# Nanobody design against a Paenibacillus PRD domain-containing protein

Target, a PRD domain-containing protein from Paenibacillus: MCIIDDTLAAIQAKITAEAHELQEVRRLLGELRGKAGRDGLDIGSQKELIIGIHLLAFIRRLAGGEYLPDISEEMFQEISPASAALSKELLSLCELPPGRELDRAEVFYLAVHFEAVRQQT

Starting nanobody, numbered sequentially rather than by an antibody scheme: QVQLQESGGGLVQAGGSLRLSCAASGSDLILMGLGWYRQAPGKLRELVAAIFLEFLTFYADSVKGRFTISRDNAKNTVYLQMNSLKAEDTAVYYCNALVFDDPGAKKYWGQGTQVTVSS

Predicted complex (target, then binder):
């Protein structure tokens, strides 16, 4: 059942987004489901919504030339390699503006959501 | 806007304990991270401990095993339990919040609470 469209509708209820932004979020969430499935990671609808909102904000940071606050190497090392890899793989699907590289902070803050999913017991 | 109110500082004997609290207030915001920094006279502000979302914690090496950060999500309050205090822990302790605000993020700081450890 479904239902990336349900997630997109839930995002739209919270944030006014342009059609092209939603199309990109839809694509990224589809990729997330595939990649998480291969890793045996069950995201769930509530976390998918939170991750979708994060991805929309990321798309907007790229368009506006904005960055998240930096994080230390020591902080980055505390996330699991699996979560960091999933984050980097997903974010690398986005076309970056000229001169922009995918920085450690972006990888880290998305990966924290994957760590939260892994903490489910 | 987010406001942070620290409490729990004071004078304590070496080897003693203190518990700092920081209450966050403001609009409904996504609190990505909450943490504690400290600054001793003549030194740079340094990270002491941070908690991301509800669980992922980080500690400065100098406080590992002695300090514990925790969060009460219902109250939007973060705590720093400080045990086995040393004179070198004397500093002003600042609460910090990292708030994601579409598309950006902003750090908010409390006004600080003094911790003084006497020998």
């Amino acid at each position: 059942m479904c239902i990336i469209d349900d997630t997109l509708a839930a995002i739209q209820a919270k944030i006014t987004a342009e059609a092209h932004e939603l199309q990109e979020v839809r694509r990224l969430l589809g990729e997330l489901r595939g990649k998480a499935g291969r890793d045996g990671l069950d995201i769930g609808s509530q976390k998918e919504l939170i991750i979708g909102i994060h991805l929309l904000a990321f798309i907007r940071r790229l368009a506006g030339g904005e960055y998240l606050p930096d994080i230390s190497e020591e902080m980055f090392q505390e996330i699991s390699p699996a979560s960091a890899a999933l984050s980097k793989e997903l974010l690398s699907l986005c076309e970056l503006p000229p001169g922009r590289e995918l920085d450690r902070a972006e990888v880290f803050y998305l990966a924290v959501h994957f760590e939260a999913v892994r903490q489910q017991t | 806007q987010v406001q942070l109110q620290e409490s729990g500082g004071g004078l304590v004997q070496a080897g003693g304990s203190l518990r700092l609290s920081c209450a966050a207030s403001g609009s409904d915001l996504i609190l990505m991270g909450l943490g504690w920094y400290r600054q001793a006279p003549g030194k740079l502000r340094e990270l002491v401990a941070a908690i991301f979302l509800e669980f992922l914690t980080f500690y400065a090496d100098s406080v590992k095993g002695r300090f514990t950060i925790s969060r009460d999500n219902a109250k939007n309050t973060v705590y720093l339990q400080m045990n086995s205090l040393k004179a070198e822990d004397t500093a002003v302790y600042y609460c910090n919040a990292l708030v994601f605000d579409d598309p950006g993020a902003k750090k908010y700081w409390g006004q600080g609470t003094q911790v003084t450890v006497s020998s």

All structures and binding outcomes here are computed predictions, and none comes from an experiment.

## CDR2 and CDR3

L56Y replaces the binder's CDR2 Leu56, which rests against target Val112. What it produces is weaker predicted binding, so the starting design remains the incumbent. Tyr56 leaves Val112, hydrogen-bonds to the backbone of target Glu78, and touches Ile79, Glu115 and Gln119. The larger, more polar ring may fit less comfortably than leucine despite its added contacts.

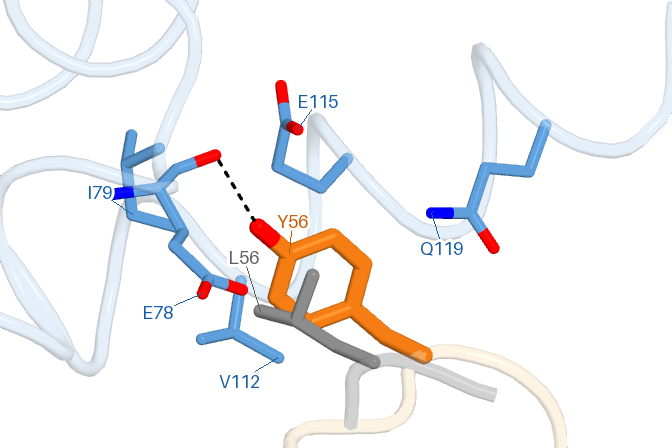
L56Y near target Glu78, Ile79, Val112, Glu115 and Gln119, with the old side chain in gray, the new one in orange and the target's residues in blue. Dashes in these pictures mark polar contacts in a single prediction; some don't hold up in repeat predictions, and the text doesn't count them.

F58R replaces CDR2 Phe58, which lies against target Met75, Glu78 and Phe108. The candidate is flagged as probably far looser than the incumbent. Arg58 keeps only Met75 and forms no salt bridge with the nearby glutamates, while binder Phe52 loses target Phe108. A flexible, charged chain seems a poor substitute for a flat ring here.

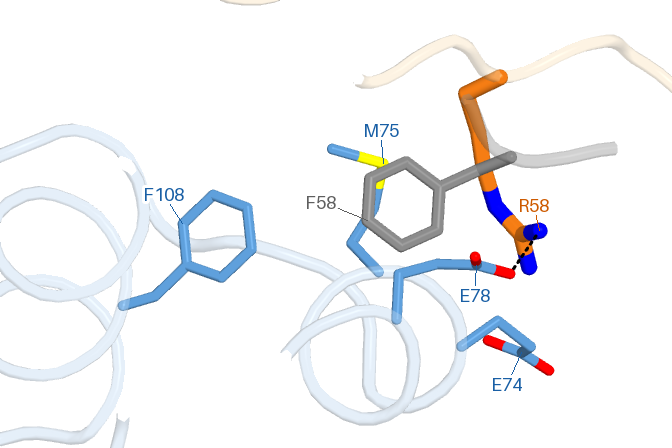
F58R with target Glu74, Met75, Glu78 and Phe108.

F55G+V99L+D102G alters both loops. Binder Phe55 covers target Glu115, Ala116 and Gln119, Val99 has no lasting contact, and Asp102 forms a salt bridge with target Arg60. The predicted verdict is reduced binding. Gly55 loses hold of the target, Leu99 and Gly102 only graze it, and the nanobody settles into a different position. Losing the ring or the salt bridge could be responsible, but their effects cannot be separated.

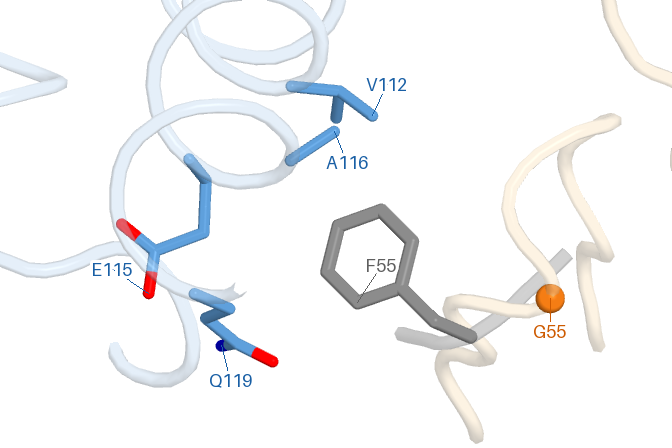
F55G with target Val112, Glu115, Ala116 and Gln119.

F100L replaces CDR3 Phe100, which touches target His54, Leu68 and Tyr109. Modelled binding holds about steady, and the incumbent stays. Leu100 keeps only His54, while binder Ala105 picks up target Leu68 and binder Ile30 reaches target Ile53. These adjustments may make up for the smaller side chain.

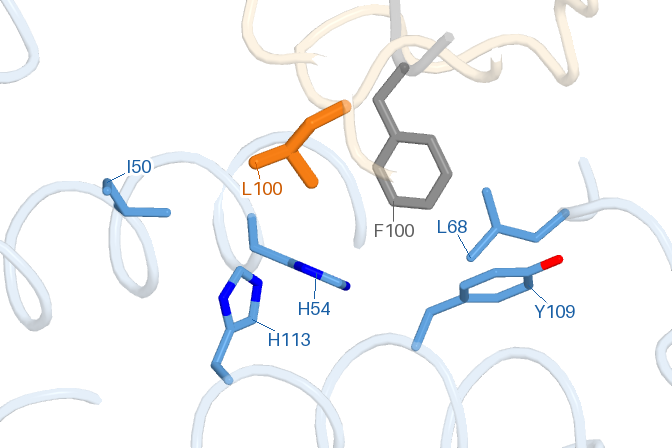
F100L with target Ile50, His54, Leu68, Tyr109 and His113.

F58L puts an aliphatic side chain where the binder's ring meets target Met75, Glu78 and Phe108. The predicted result is much weaker binding. The candidate cannot be placed reliably on the target, so there are no new contacts to interpret. Taken with the arginine result, this suggests that position 58 needs the ring's shape as well as its hydrophobicity.

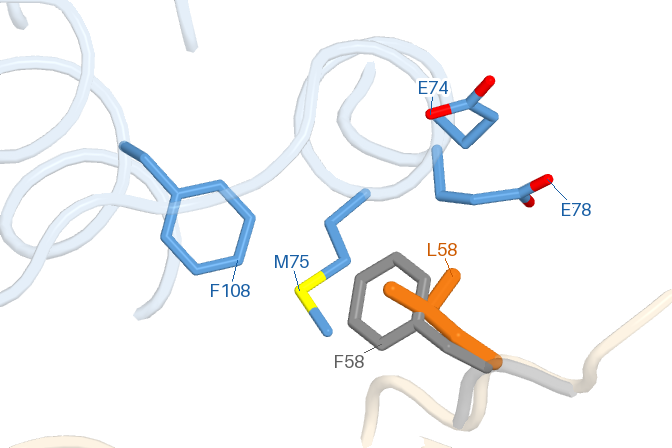
F58L laid onto the earlier design's pose, with target Glu74, Met75, Glu78 and Phe108.

F52L replaces CDR2 Phe52, which spans target Met75, Phe108 and Tyr109. This candidate is probably looser than the incumbent. Leu52 keeps both aromatic partners and gains target Val112 but loses Met75, and binder Pro103 loses its backbone hydrogen bond to target Arg61. Leucine appears too small to span the same hydrophobic patch.

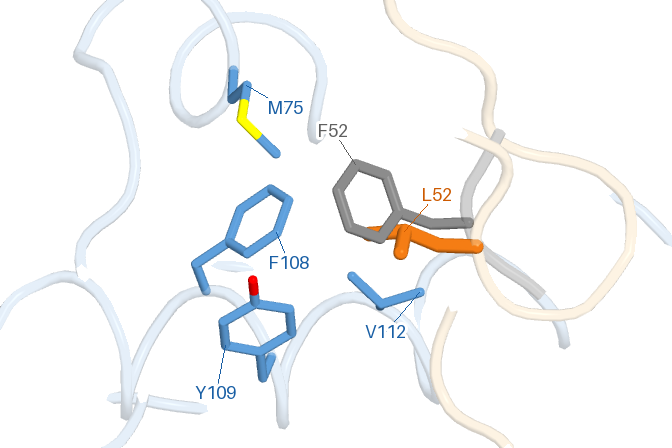
F52L with target Met75, Phe108, Tyr109 and Val112.

K107Y replaces CDR3 Lys107, which leans on Pro69 in a target loop. The computed verdict is greatly reduced binding. Tyr107 still touches Pro69, but the nanobody sits differently: its Met32 loses target Tyr109, its Leu53 loses His113 and its Phe55 loses Glu115. Making room for a rigid ring may pull the other loops out of place.

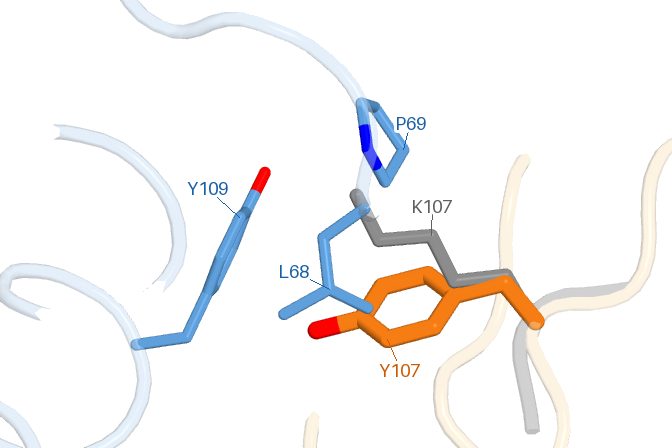
K107Y with target Leu68, Pro69 and Tyr109, the old binder laid onto the new pose.

## CDR1 and the CDR2 face

I30F replaces CDR1 Ile30, which has no persistent contact with the target. Binding rises, per the model, and this candidate becomes the incumbent. Phe30 has no persistent contact either, though binder Leu56 moves from target Val112 to Phe108. The contacts do not explain the gain, which could come from an indirect effect on the loops.

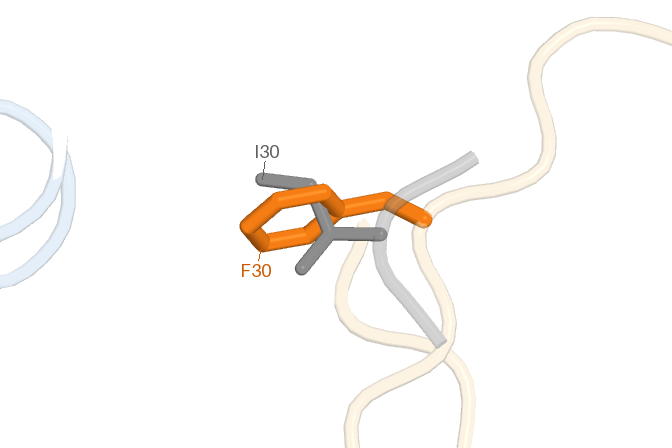
I30F, with no target residue close enough to be drawn.

F58L is now tried in the design carrying Phe30, where binder Phe58 lies against target Glu74 and Met75. It again produces much weaker predicted binding. Leu58 touches target Met75, Glu78 and Phe108, but in CDR3, Pro103 loses target Ala57 and its hydrogen bond to Arg61, and Ala105 loses Pro69. Leucine can evidently reach the patch, so the ring may matter for how it seats the whole nanobody.

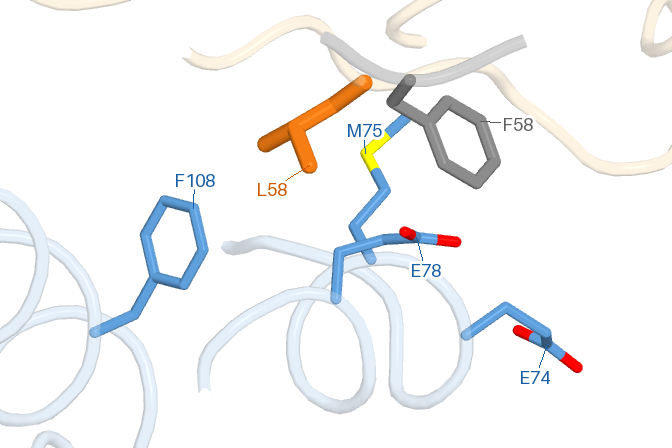
F58L with target Glu74, Met75, Glu78 and Phe108.

F52V shortens the binder side chain that bridges target Met75, Phe108 and Tyr109. It is flagged as probably far looser than the incumbent. Like leucine, Val52 keeps the aromatic partners and trades Met75 for Val112. Binder Phe100 also loses target Tyr109, and Pro103 loses Ala57 and Arg61. Both smaller residues miss Met75, which supports the idea that this site needs phenylalanine's reach.

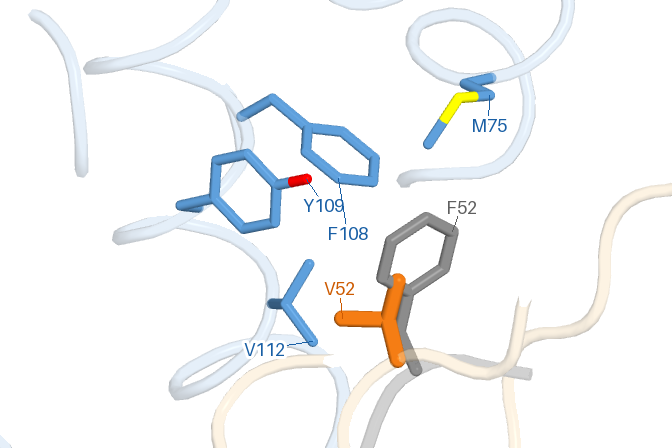
F52V with target Met75, Phe108, Tyr109 and Val112.

M32L+F52K+F55L changes CDR1 and CDR2 together. Binder Met32 touches target Tyr109 and Val112, Phe52 touches Met75, Phe108 and Tyr109, and Phe55 touches Glu115, Ala116 and Gln119. The verdict is a large predicted loss of binding. No dependable arrangement of the complex emerges. Putting lysine's charge into a hydrophobic patch is a plausible cause, although none of these replacements is tested alone.

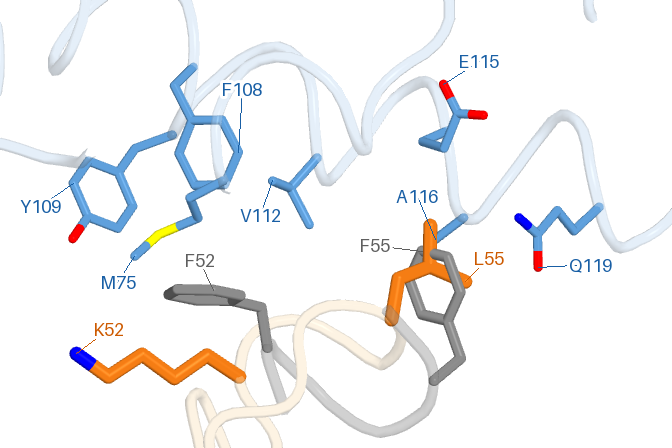
F52K and F55L with target Met75, Phe108, Tyr109, Val112, Glu115, Ala116 and Gln119.

E54D shortens CDR2 Glu54, which does not engage the target. Modelled binding rises, and the replacement joins I30F in the incumbent. Asp54 also stays clear of the target, but its neighbor Phe55 gains target Val112. Aspartate often suits tight turns, and it may help the loop present that ring.

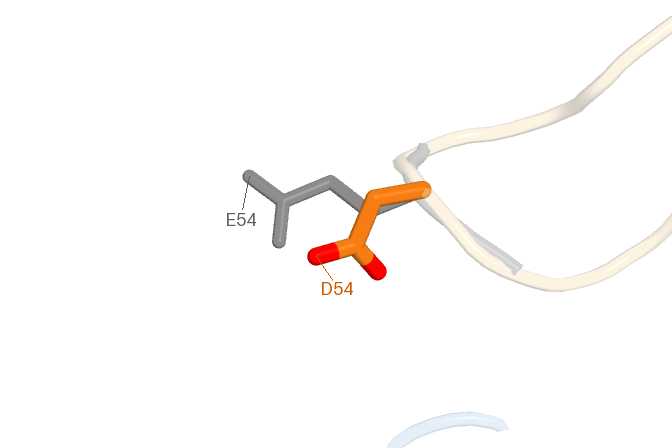
E54D, with no target residue near enough to show.

F52L+L53I+F100L alters three hydrophobic binder residues. Phe52 meets target Met75, Phe108 and Tyr109, Leu53 meets Val112 and His113, and Phe100 meets His54, Leu68 and Tyr109. What the combination produces is much weaker predicted binding. Leu52 touches Phe108 and Val112, Ile53 keeps only Val112, and Leu100 keeps only Tyr109. The salt bridge from binder Asp102 to target Arg60 also goes. F52L was unfavorable alone and probably contributes, but the share of each replacement is unknown.

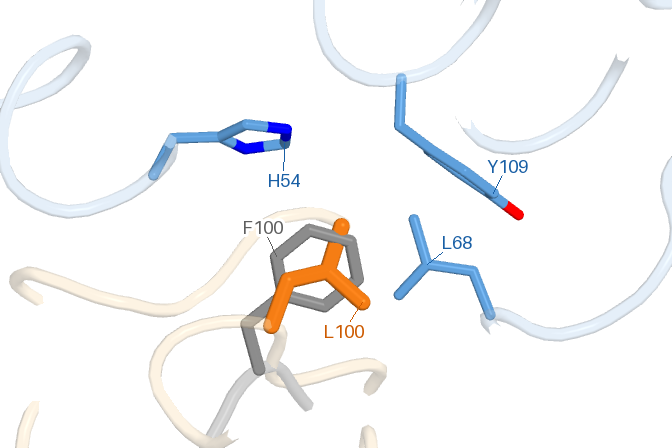
F100L with target His54, Leu68 and Tyr109.

## The CDR3 tip and the contacts at positions 53, 55 and 100

D28I+P103S+G104K changes CDR1 and the tip of CDR3. Binder Asp28 has no regular target contact, and Gly104 only brushes target Glu66. Pro103 rests on target Ala57 and Arg60 and makes a backbone hydrogen bond to Arg61. The candidate is probably tighter than the incumbent and takes its place, with all three replacements carried forward.

Ser103 keeps the Arg60 and Arg61 contacts and hydrogen-bonds to target Glu66, while Lys104 forms a salt bridge with the same glutamate. Ile28 stays off the target, and binder Phe100 loses target His54. Pairing a hydroxyl and a positive charge with the acidic Glu66 is the likeliest explanation, though no single replacement can be credited.

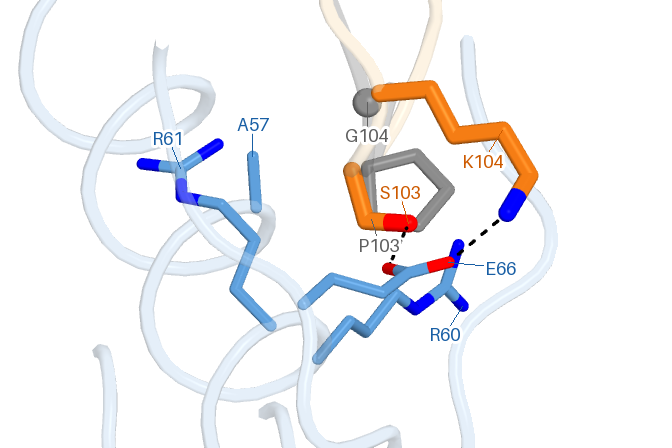
P103S and G104K with target Ala57, Arg60, Arg61 and Glu66.

F100L is tried in this incumbent, where binder Phe100 touches target Leu68 and Tyr109. The predicted verdict is essentially unchanged binding, and phenylalanine stays. Leu100 keeps both partners, while binder Asp102 exchanges its salt bridge to target Arg60 for a backbone hydrogen bond to Arg61. Position 100 seems to accept a sizeable hydrophobic side chain with or without a ring.

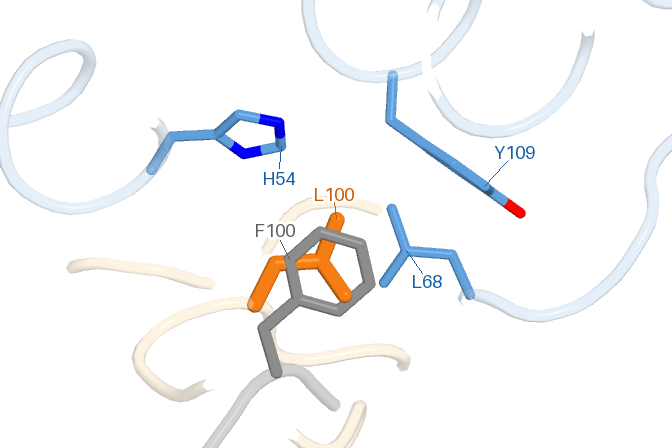
F100L beside target His54, Leu68 and Tyr109.

F55W enlarges binder Phe55, which now lies along target Val112, Glu115, Ala116 and Gln119. Binding drops sharply, per the model. Trp55 keeps only Ala116 and Gln119, and neighboring Leu56 loses target Glu78 and Phe108. The indole is probably too bulky to lie against this helix as the phenyl ring does.

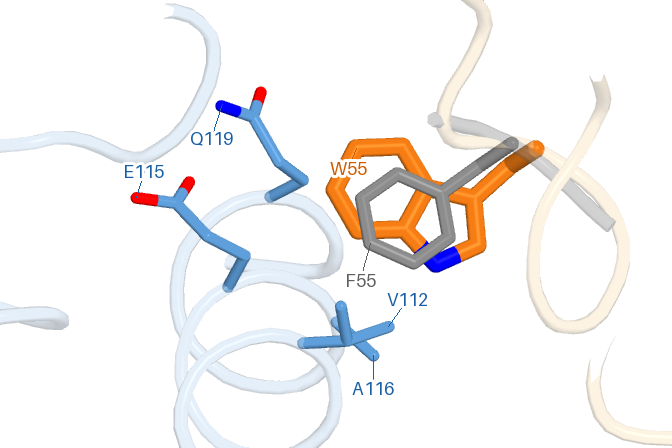
F55W with target Val112, Glu115, Ala116 and Gln119.

F55D+F100S+D101E replaces binder Phe55 on that same target helix, Phe100 against target Leu68 and Tyr109, and Asp101, which has no stable contact. The predicted result is much weaker binding. Neither Asp55 nor Glu101 holds the target, and Ser100 merely skims target Ala57 and Arg61. Binder Phe30 also loses the contacts it has by now made with target Ile50 and His113. Stripping out hydrophobic surface and placing an acid near target Glu115 could both contribute.

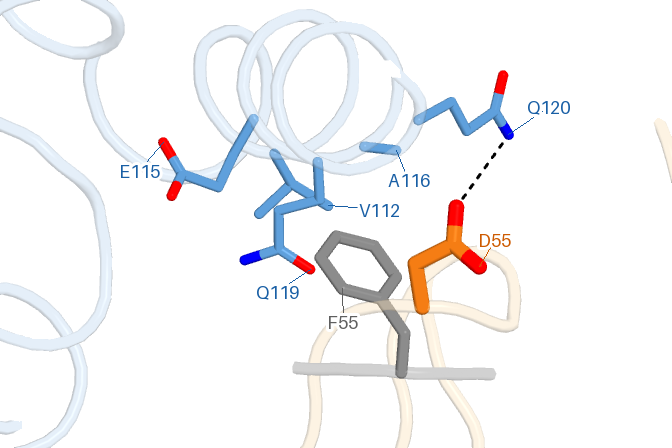
F55D with target Val112, Glu115, Ala116, Gln119 and Gln120.

L53G+T57L+F100S replaces binder Leu53, which touches target Val112 and His113, Thr57, which grazes Glu78, and Phe100, which touches Leu68 and Tyr109. It is flagged as probably far looser than the incumbent. Gly53 hardly reaches Val112, Leu57 still only grazes Glu78, and Ser100 just brushes target Ala57. Binder Phe55 also loses Val112 and Glu115. Lost hydrophobic bulk at positions 53 and 100 is the likely cause, though neither change is isolated.

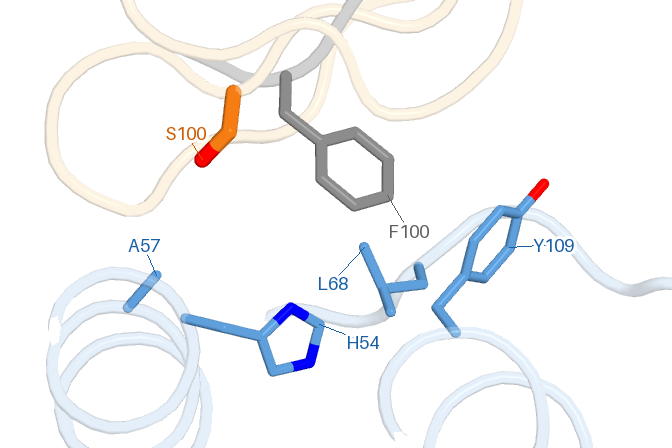
F100S with target His54, Ala57, Leu68 and Tyr109.

## What the target wants from a binder

The best design carries D28I+I30F+E54D+P103S+G104K. It is predicted to bind far better than the starting nanobody, and its interface is modelled with confidence.

Final sequence: QVQLQESGGGLVQAGGSLRLSCAASGSILFLMGLGWYRQAPGKLRELVAAIFLDFLTFYADSVKGRFTISRDNAKNTVYLQMNSLKAEDTAVYYCNALVFDDSKAKKYWGQGTQVTVSS

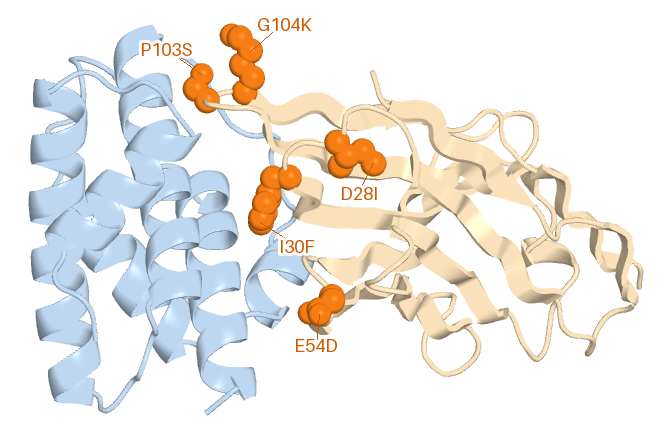
The whole final complex, with the target in pale blue, the binder in pale orange and the side chains that differ from the start as orange spheres.

The predictions favor a hydrophobic CDR2 face built on phenylalanines. Binder Phe52 spans target Met75, Phe108 and Tyr109, Phe58 rests on Glu74 and Met75, and Phe55 lies along the helix from Val112 to Gln119. Leucine is favored over tyrosine at position 56, and aspartate over glutamate at 54, apparently for an indirect reason. In CDR1, phenylalanine is favored over isoleucine at position 30 and ends up against target Ile50 and His113. Binder Met32, Leu53 and Leu98 add nonpolar contacts, but their individual importance is untested.

In CDR3, the predictions accept either phenylalanine or leucine at position 100, near target Leu68 and Tyr109. They favor a polar tip, with binder Asp102 facing target Arg60 and Ser103 and Lys104 engaging Glu66, although the last two are supported only as a set with Ile28. Binder Lys107 is preferred to tyrosine beside target Pro69.

The predictions argue against smaller aliphatic residues at positions 52 and 58, arginine at 58 and tryptophan at 55. Candidates with glycine or a polar residue at 52, 53, 55 or 100 also fare worse, though always with other replacements present. Across this hydrophobic face, the modelled binding appears to depend more on side-chain shape than on simply reaching more of the target.